Student: The target is a DNA-binding NtrC family response regulator from Acidobacteriota, possibly just one domain: MNDRPEIRVFVVDDEKVIASTLTTILKHSGFAAVAFTNPLDALSAADEKTPDLLISDVVMPELSGIELAIQLKKKAPSCKVLLFSGQAATADLLASARKGGHDFSLLAKPIHPTDLLNAIRELKN

The starting antibody Fv is: VH: EVTLKESGPALVKPTQTLTLTCTFSGFDLIKDKGDIGWIRQPPGKALEWLANIHYNDRKYYNPSLKNRLTISKDTSKNQVVLTMTNMDPVDTATYYCARIFVAGFGVWGQGTMVTVSS VL: DIQMTQSPSSLSASVGDRVTITCLASEDIGEELAWYQQKPGKAPKLLIYAADELRSGVPSRFSGSGSGTDYTLTISSLQPEDFATYYCQQSDNNLGTFGGGTKVEIK

Here is the predicted structure of the unmutated complex.
């Protein structure tokens, strides 16, 4: 029967409509996607079953998407990361992550489905 | 390993205030940013949610009971406290505390039976 | 205020049967729904969160599905240890409304 594993994706955005919409798009494209509006919930869920891909907003209450990605990579080193932001001035946070050995990809909001799916395809390597 | 334990009186007289304490092992409310809920179950009946308290001190109450409930945390003792006023025999139930996991109750205490009787 | 209607209230089944339990919400809850198993004298155990996400350590014969207002818990092949009461819970906006429960009994 069907024994190929689905790619497990965590979608994290404190705006519920964005998290839900992106998750629906990804599920429609064959991903096993789960939405979180709280980045701490994503970390707790990762302790149970790690994702293959994190798609996260950068600026969020409680924990930034960059800090989330860093912590998640400690739990799941093979997890790929795609960040997105509608806000300027994430450069300092990205620079700090690069000094720590993390070079995360970033997309500008608004996110169109085609651009999202293309960006994910480019992360496969 | 995370465990929770409920403590409080087994017997309460009508009109009295019930105070229940949830104590944790293997987990720190502040350091682990823990969210805790309280649920009750009258004998032979369904589960009924009472209240949640989040790590950032946000509190949520069952609307039908909100005037009778107060939830708080004591971070120095690593405890959560539920207070329920004006107890009535219909409030006889097993009371549980639970750690919230992704908006569900992921780890439960064993429960404590509270009987309300004159 | 969201109402959760769970059906059936009880059912009888044999080992090996496919069992389906439904939960209807009074309004769209956006897949923020959990399923629990409770055995007599024990605290509930979380089986499924986010409508279809299986909790670690839960057997794969359990699955959840649904969207909007209609949700289903399925046990693909009932085992002796699955005789219990099952509850759904709406968890949207940090509310914890439970359904009335479904008692699964041996036939």
């Amino acid at each position: 029967m069907n024994d190929r594993p689905e790619i497990r994706v965590f979608v994290v955005d404190d705006e519920k409509v964005i998290a839900s919409t992106l998750t629906t798009i990804l599920k429609h494209s064959g991903f096993a996607a789960v939405a979180f509006t709280n980045p701490l919930d994503a970390l707790s869920a990762a302790d149970e079953k790690t994702p293959d891909l994190l798609i996260s907003d950068v600026v969020m209450p409680e924990l930034s998407g960059i800090e989330l990605a860093i912590q998640l990579k400690k739990k799941a080193p093979s997890c790929k990361v795609l960040l997105f932001s509608g806000q300027a001035a994430t450069a300092d946070l990205l620079a700090s992550a690069r000094k720590g050995g993390h070079d995360f990809s970033l997309l500008a909001k608004p996110i169109h489905p085609t651009d999202l799916l293309n960006a994910i395809r480019e992360l496969k390597n | 390993e995370v465990t929770l334990k409920e403590s409080g009186p087994a017997l309460v007289k009508p009109t009295q205030t019930l105070t229940l304490t949830c104590t944790f092992s293997g987990f720190d409310l502040i350091k682990d940013k823990g969210d805790i809920g309280w649920i009750r179950q009258p004998p032979g009946k369904a589960l009924e949610w009472l209240a949640n308290i989040h790590y950032n001190d946000r509190k949520y109450y069952n609307p039908s009971l909100k005037n009778r409930l107060t939830i708080s945390k004591d971070t120095s003792k690593n405890q959560v406290v539920l207070t329920m006023t004006n107890m009535d025999p219909v409030d006889t139930a097993t009371y549980y505390c639970a750690r919230i996991f992704v908006a569900g109750f992921g780890v439960w205490g064993q429960g404590t039976m509270v009987t309300v009787s004159s | 205020d969201i109402q959760m209607t769970q059906s059936p209230s009880s059912l009888s089944a044999s080992v090996g049967d496919r069992v389906t339990i439904t939960c209807l919400a009074s309004e769209d809850i956006g897949e923020e729904l959990a399923w629990y198993q409770q055995k007599p004298g024990k605290a509930p155990k979380l089986l499924i969160y986010a409508a279809d996400e299986l909790r670690s350590g839960v057997p794969s014969r359990f699955s959840g599905s649904g969207s909007g207002t209609d949700y289903t818990l399925t046990i693909s092949s009932l085992q002796p240890e699955d005789f219990a009461t099952y509850y759904c819970q709406q968890s949207d906006n940090n509310l914890g409304t439970f359904g009335g429960g479904t008692k699964v009994e041996i036939k």

Where do they meet?

Tutor: Every structure and binding change here is a computed prediction, not an observation. H: and L: mark the heavy and light chains, target residues have no prefix, and numbering is sequential along each chain.

The heavy chain covers Phe36, a helix bearing Leu40, Ser44, Ala45 and Glu48, and the loop residue Glu62. The light chain forms salt bridges with Arg8, Lys16, Lys27 and Glu48.

Student: H:Val102 in CDR-H3 rests against Phe36. Does H:V102W leave predicted binding intact?

Tutor: No, it impairs it severely. The tryptophan cannot be placed reliably, so its contacts are unknown. Its double ring is probably too large for the space. The starting design remains the incumbent.

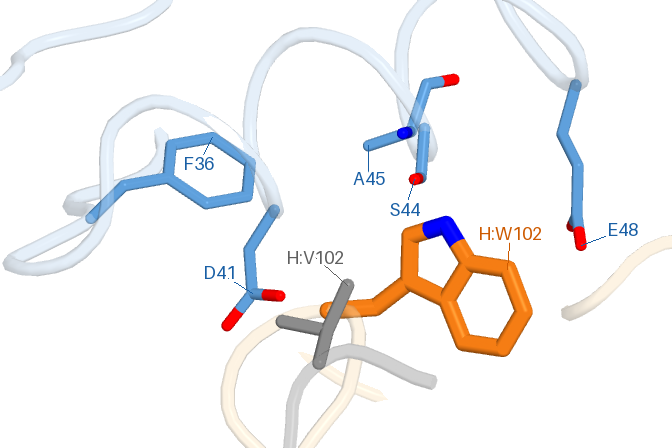
H:V102W near Phe36, Ser44 and Ala45, with the old side chain gray, the new one orange and target residues blue. In every panel, a dashed line is a polar contact in that particular model; the description keeps to bonds found in a majority of the models.

Student: H:Asp35 in CDR-H1 has no lasting target contact. With H:D35R, is binding tightened or loosened?

Tutor: Greatly tightened, by the look of the prediction, and this becomes the incumbent. The arginine lies against Leu40 and forms a salt bridge with Asp41. The H:Ala103 backbone also bonds to Asp41, H:His54 replaces H:Tyr55 in bonding to Glu62, and L:Glu32 loses its bridge to Lys16. Exchanging a negative charge for a long, positive side chain near Asp41 likely drives the gain.

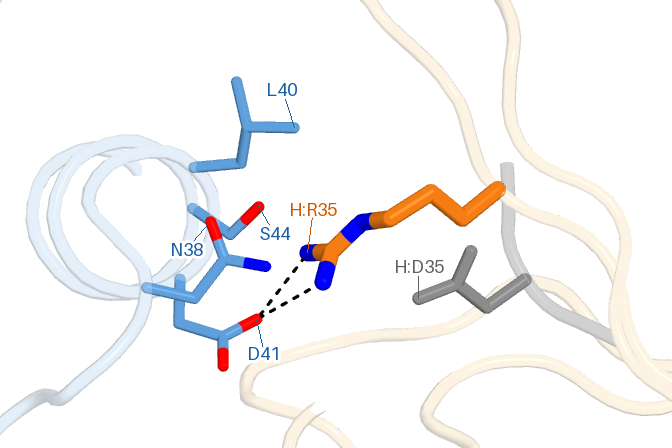
H:D35R with Leu40, Asp41 and Ser44.

Student: L:Asp28 in CDR-L1 hydrogen-bonds to Lys16 through its backbone. What does L:D28T do to affinity?

Tutor: Leaves it about the same in the model. The bond survives, presumably because it does not depend on the side chain. The substitution is not kept.

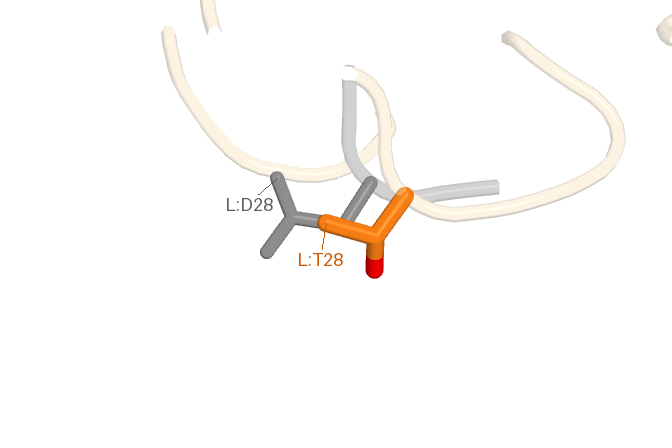
L:D28T, with no target residue near enough to show.

Student: L:Asn93 in CDR-L3 hydrogen-bonds to Thr37 and Asn38. Is L:N93T predicted to improve on the incumbent?

Tutor: No, roughly equal, so asparagine stays. Threonine still touches Asn38 but drops the hydrogen bonds, suggesting they contribute little.

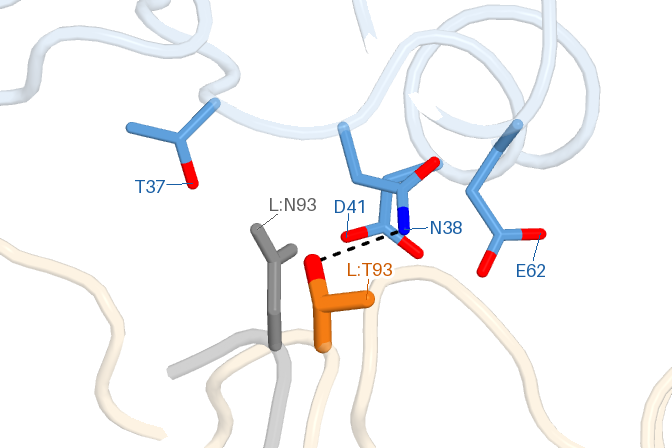
L:N93T beside Thr37 and Asn38.

Student: H:Ala103 in CDR-H3 has that backbone bond to Asp41. Is the H:A103G variant's binding stronger or weaker?

Tutor: Neither; it is computed to be about equal, and the incumbent stands. The backbone bond persists. H:Arg35 gains hydrogen bonds while L:Asn93 lets go of Asn38, with no evident net benefit.

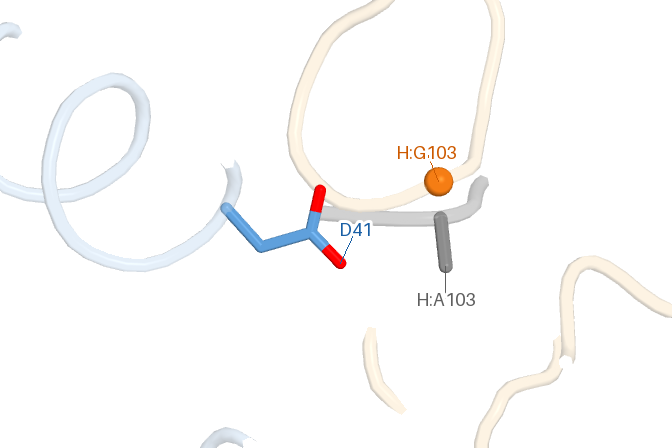
H:A103G beside Asp41.

Student: L:Gly30 in CDR-L1 only grazes Lys16 and Ser20. Does L:G30E leave binding intact?

Tutor: No, it impairs predicted binding. The glutamate meets Lys16 without forming a salt bridge, while L:Glu32 loses packing against Thr37 and L:Asn93 loses Asn38. A side chain here may unsettle its neighbors.

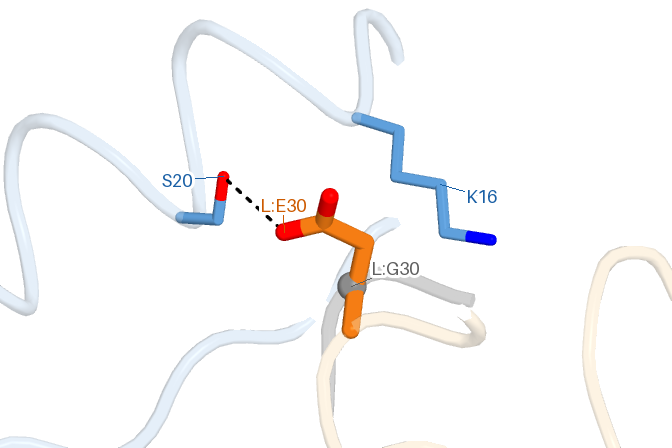
L:G30E with Lys16 and Ser20.

Student: In the incumbent, H:Val102 touches Phe36, Asp41 and Ala45. With H:V102H, is binding tightened or loosened?

Tutor: Sharply loosened, the model suggests. Histidine hydrogen-bonds to Ser44 and Glu48 but leaves Phe36, and H:Phe101 loses Ala45. As with tryptophan, bulk is the likely problem, and the new bonds do not compensate.

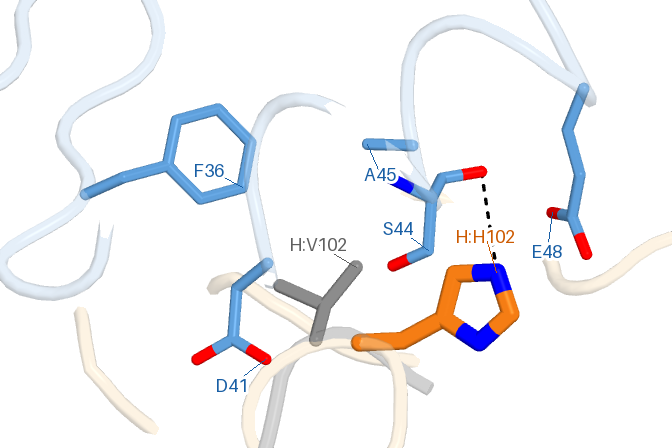
H:V102H among Phe36, Ser44, Ala45 and Glu48.

Student: Starting from those same valine contacts, what does H:V102A do to affinity?

Tutor: Raises it, according to the prediction, giving a new incumbent. Alanine gives up Phe36, but its backbone bonds to Ser44. Elsewhere, H:Lys33 moves from Leu40 to Leu43 and Gln71, and H:Arg35 bonds to the Leu40 backbone. A smaller side chain probably lets the loop settle against the helix.

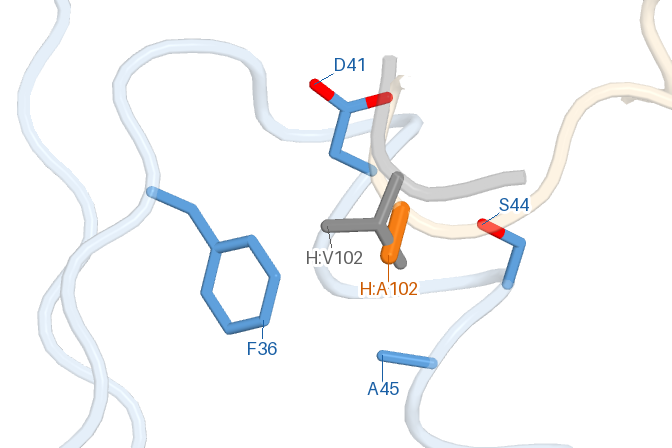
H:V102A with Phe36, Asp41, Ser44 and Ala45.

Student: H:Ala103 still bonds to Asp41 through its backbone. With H:Ala102 next door, is H:A103G predicted to be an improvement?

Tutor: Yes, an improvement, and it is carried forward. The Asp41 bond remains, and L:Tyr49 now reaches Ala45. This substitution is neutral beside valine, so glycine's flexibility may help only once its neighbor is small.

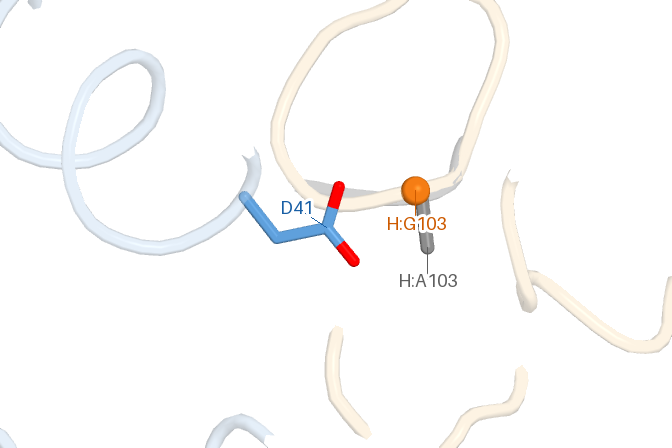
H:A103G and the nearby Asp41.

Student: H:Gly103 now supplies that backbone bond. Pick the word for the H:G103Y variant's binding: stronger or weaker?

Tutor: Weaker, as modelled. Tyrosine contacts Phe36 and Asp41 and bonds to the backbones of Ala35 and Thr37. However, the Asp41 bond disappears, as do light-chain bonds to Lys16 and Ser20. Accommodating the ring may displace the binder.

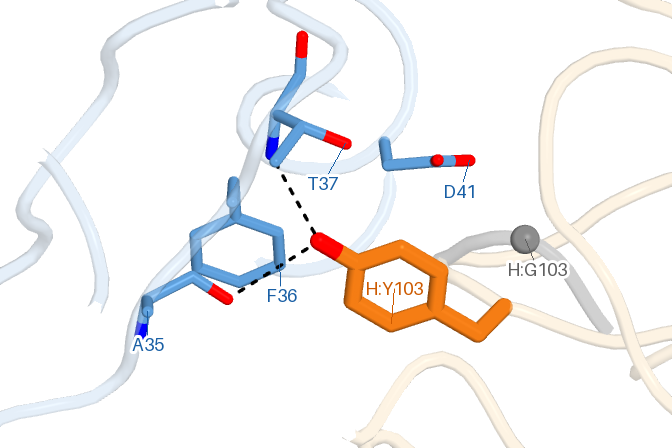
H:G103Y with Ala35, Phe36, Thr37 and Asp41.

Student: L:Glu32 in CDR-L1 touches and hydrogen-bonds to Thr37, and lies near Asp41. Does L:E32S leave binding intact?

Tutor: Yes, and it is predicted to improve it, so this is the new incumbent. Serine merely brushes Thr37, and L:Glu31 loses its bond to Ser20. Relieving the repulsion with Asp41 probably outweighs those losses.

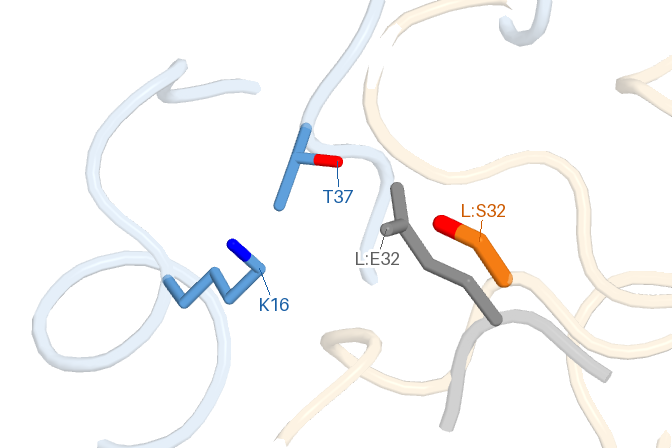
L:E32S with Lys16 and Thr37.

Student: Back to H:Gly103 and its backbone bond to Asp41. With H:G103N, is predicted binding tightened or loosened?

Tutor: Seemingly neither, so glycine stays. Asparagine hardly contacts Asp41, but new hydrogen bonds from L:Ser32 to Thr37 and L:Ser56 to Glu48 may compensate. Size alone evidently does not govern this position.

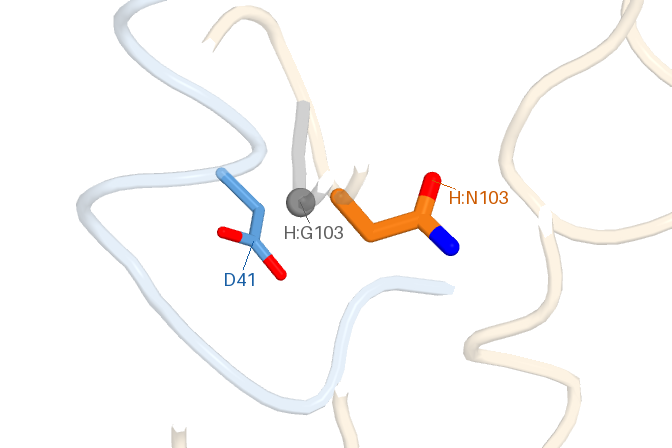
H:G103N next to Asp41.

Student: H:Arg35 forms a salt bridge with Asp41, lies along Leu40, and bonds to Ser44 and the Leu40 backbone. What does H:R35H do to affinity?

Tutor: Reduces it in the model. Of those interactions, only the packing against Leu40 remains, and new bonds to Glu62 elsewhere do not make up the difference. Histidine is probably too short and too seldom charged to replace arginine.

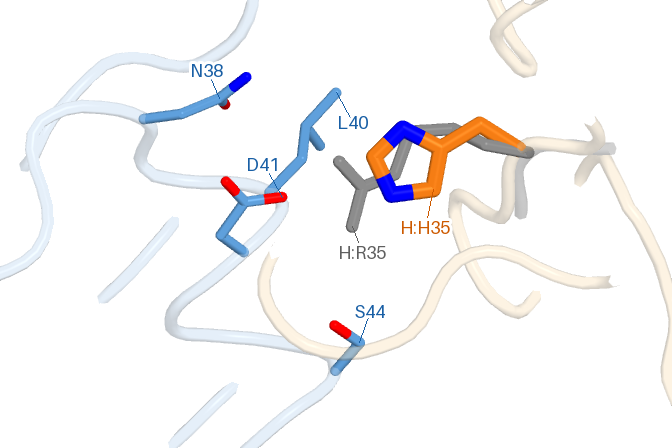
H:R35H with Leu40, Asp41 and Ser44.

Student: L:Gly30 now lightly contacts Lys16 and Thr37. Is L:G30Q predicted to improve on the incumbent?

Tutor: No, a step backward. Glutamine leans on Lys16, and H:Arg35 loses packing against Asp41. Since both glutamate and neutral glutamine fare worse, glycine's size or backbone freedom likely matters more than charge.

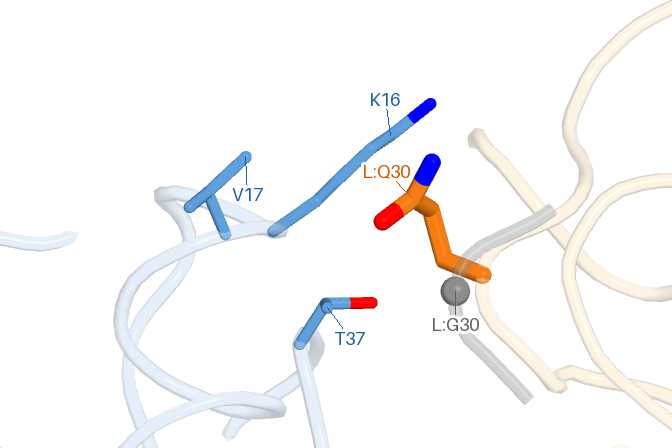
L:G30Q with Lys16, Val17 and Thr37.

Student: H:Arg58 in CDR-H2 sits against Glu62. Is the H:R58T variant's binding stronger or weaker?

Tutor: Neither; the prediction is about equal, and arginine stays. Threonine also touches Glu62, so a positive charge seems dispensable here.

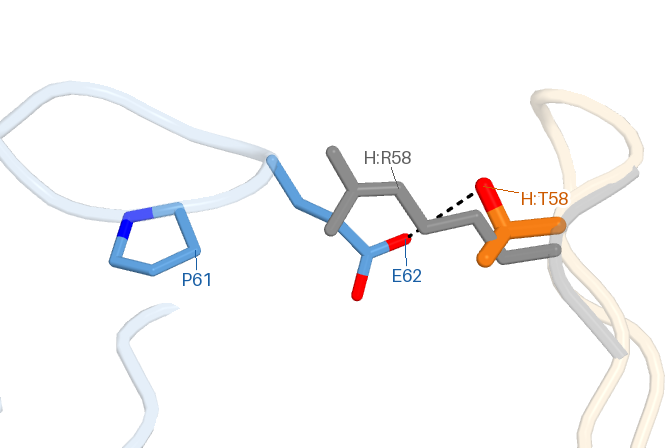
H:R58T beside Pro61 and Glu62.

Student: Which design ranks highest overall?

Tutor: The one combining H:D35R, H:V102A, H:A103G and L:E32S, which has a confidently modelled interface and is predicted to bind far better than the start: VH: EVTLKESGPALVKPTQTLTLTCTFSGFDLIKDKGRIGWIRQPPGKALEWLANIHYNDRKYYNPSLKNRLTISKDTSKNQVVLTMTNMDPVDTATYYCARIFAGGFGVWGQGTMVTVSS VL: DIQMTQSPSSLSASVGDRVTITCLASEDIGESLAWYQQKPGKAPKLLIYAADELRSGVPSRFSGSGSGTDYTLTISSLQPEDFATYYCQQSDNNLGTFGGGTKVEIK

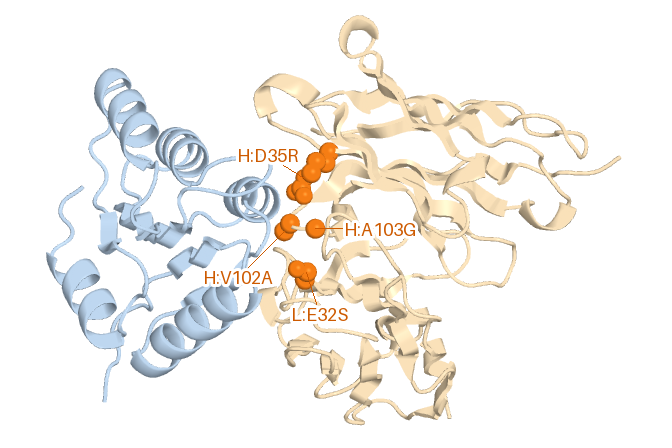
The final complex, with the target pale blue, the binder pale orange and the side chains that differ from the start as orange spheres.

Student: What does this target want from a binder?

Tutor: The predictions favor a close, charge-matched fit to the helix around Asp41. That means long, positive H:Arg35 reaching Asp41, and small, neutral L:Ser32 nearby. In CDR-H3, they favor little H:Ala102 with H:Gly103, whose backbones bond to Ser44 and Asp41, though H:Asn103 does about as well.

Aromatic H:Phe101 covers Ser44, Ala45 and Glu48, while polar H:His54 and H:Asn56 hold Glu62. Acidic L:Asp52, L:Glu53 and L:Asp92 pair with Lys27, Arg8 and Lys16, and L:Arg55 pairs with Glu48. No variant tests these positions directly.

The predictions argue against acidic side chains near Asp41, rings at H:102 or H:103, and long side chains in place of L:Gly30, even where these add contacts.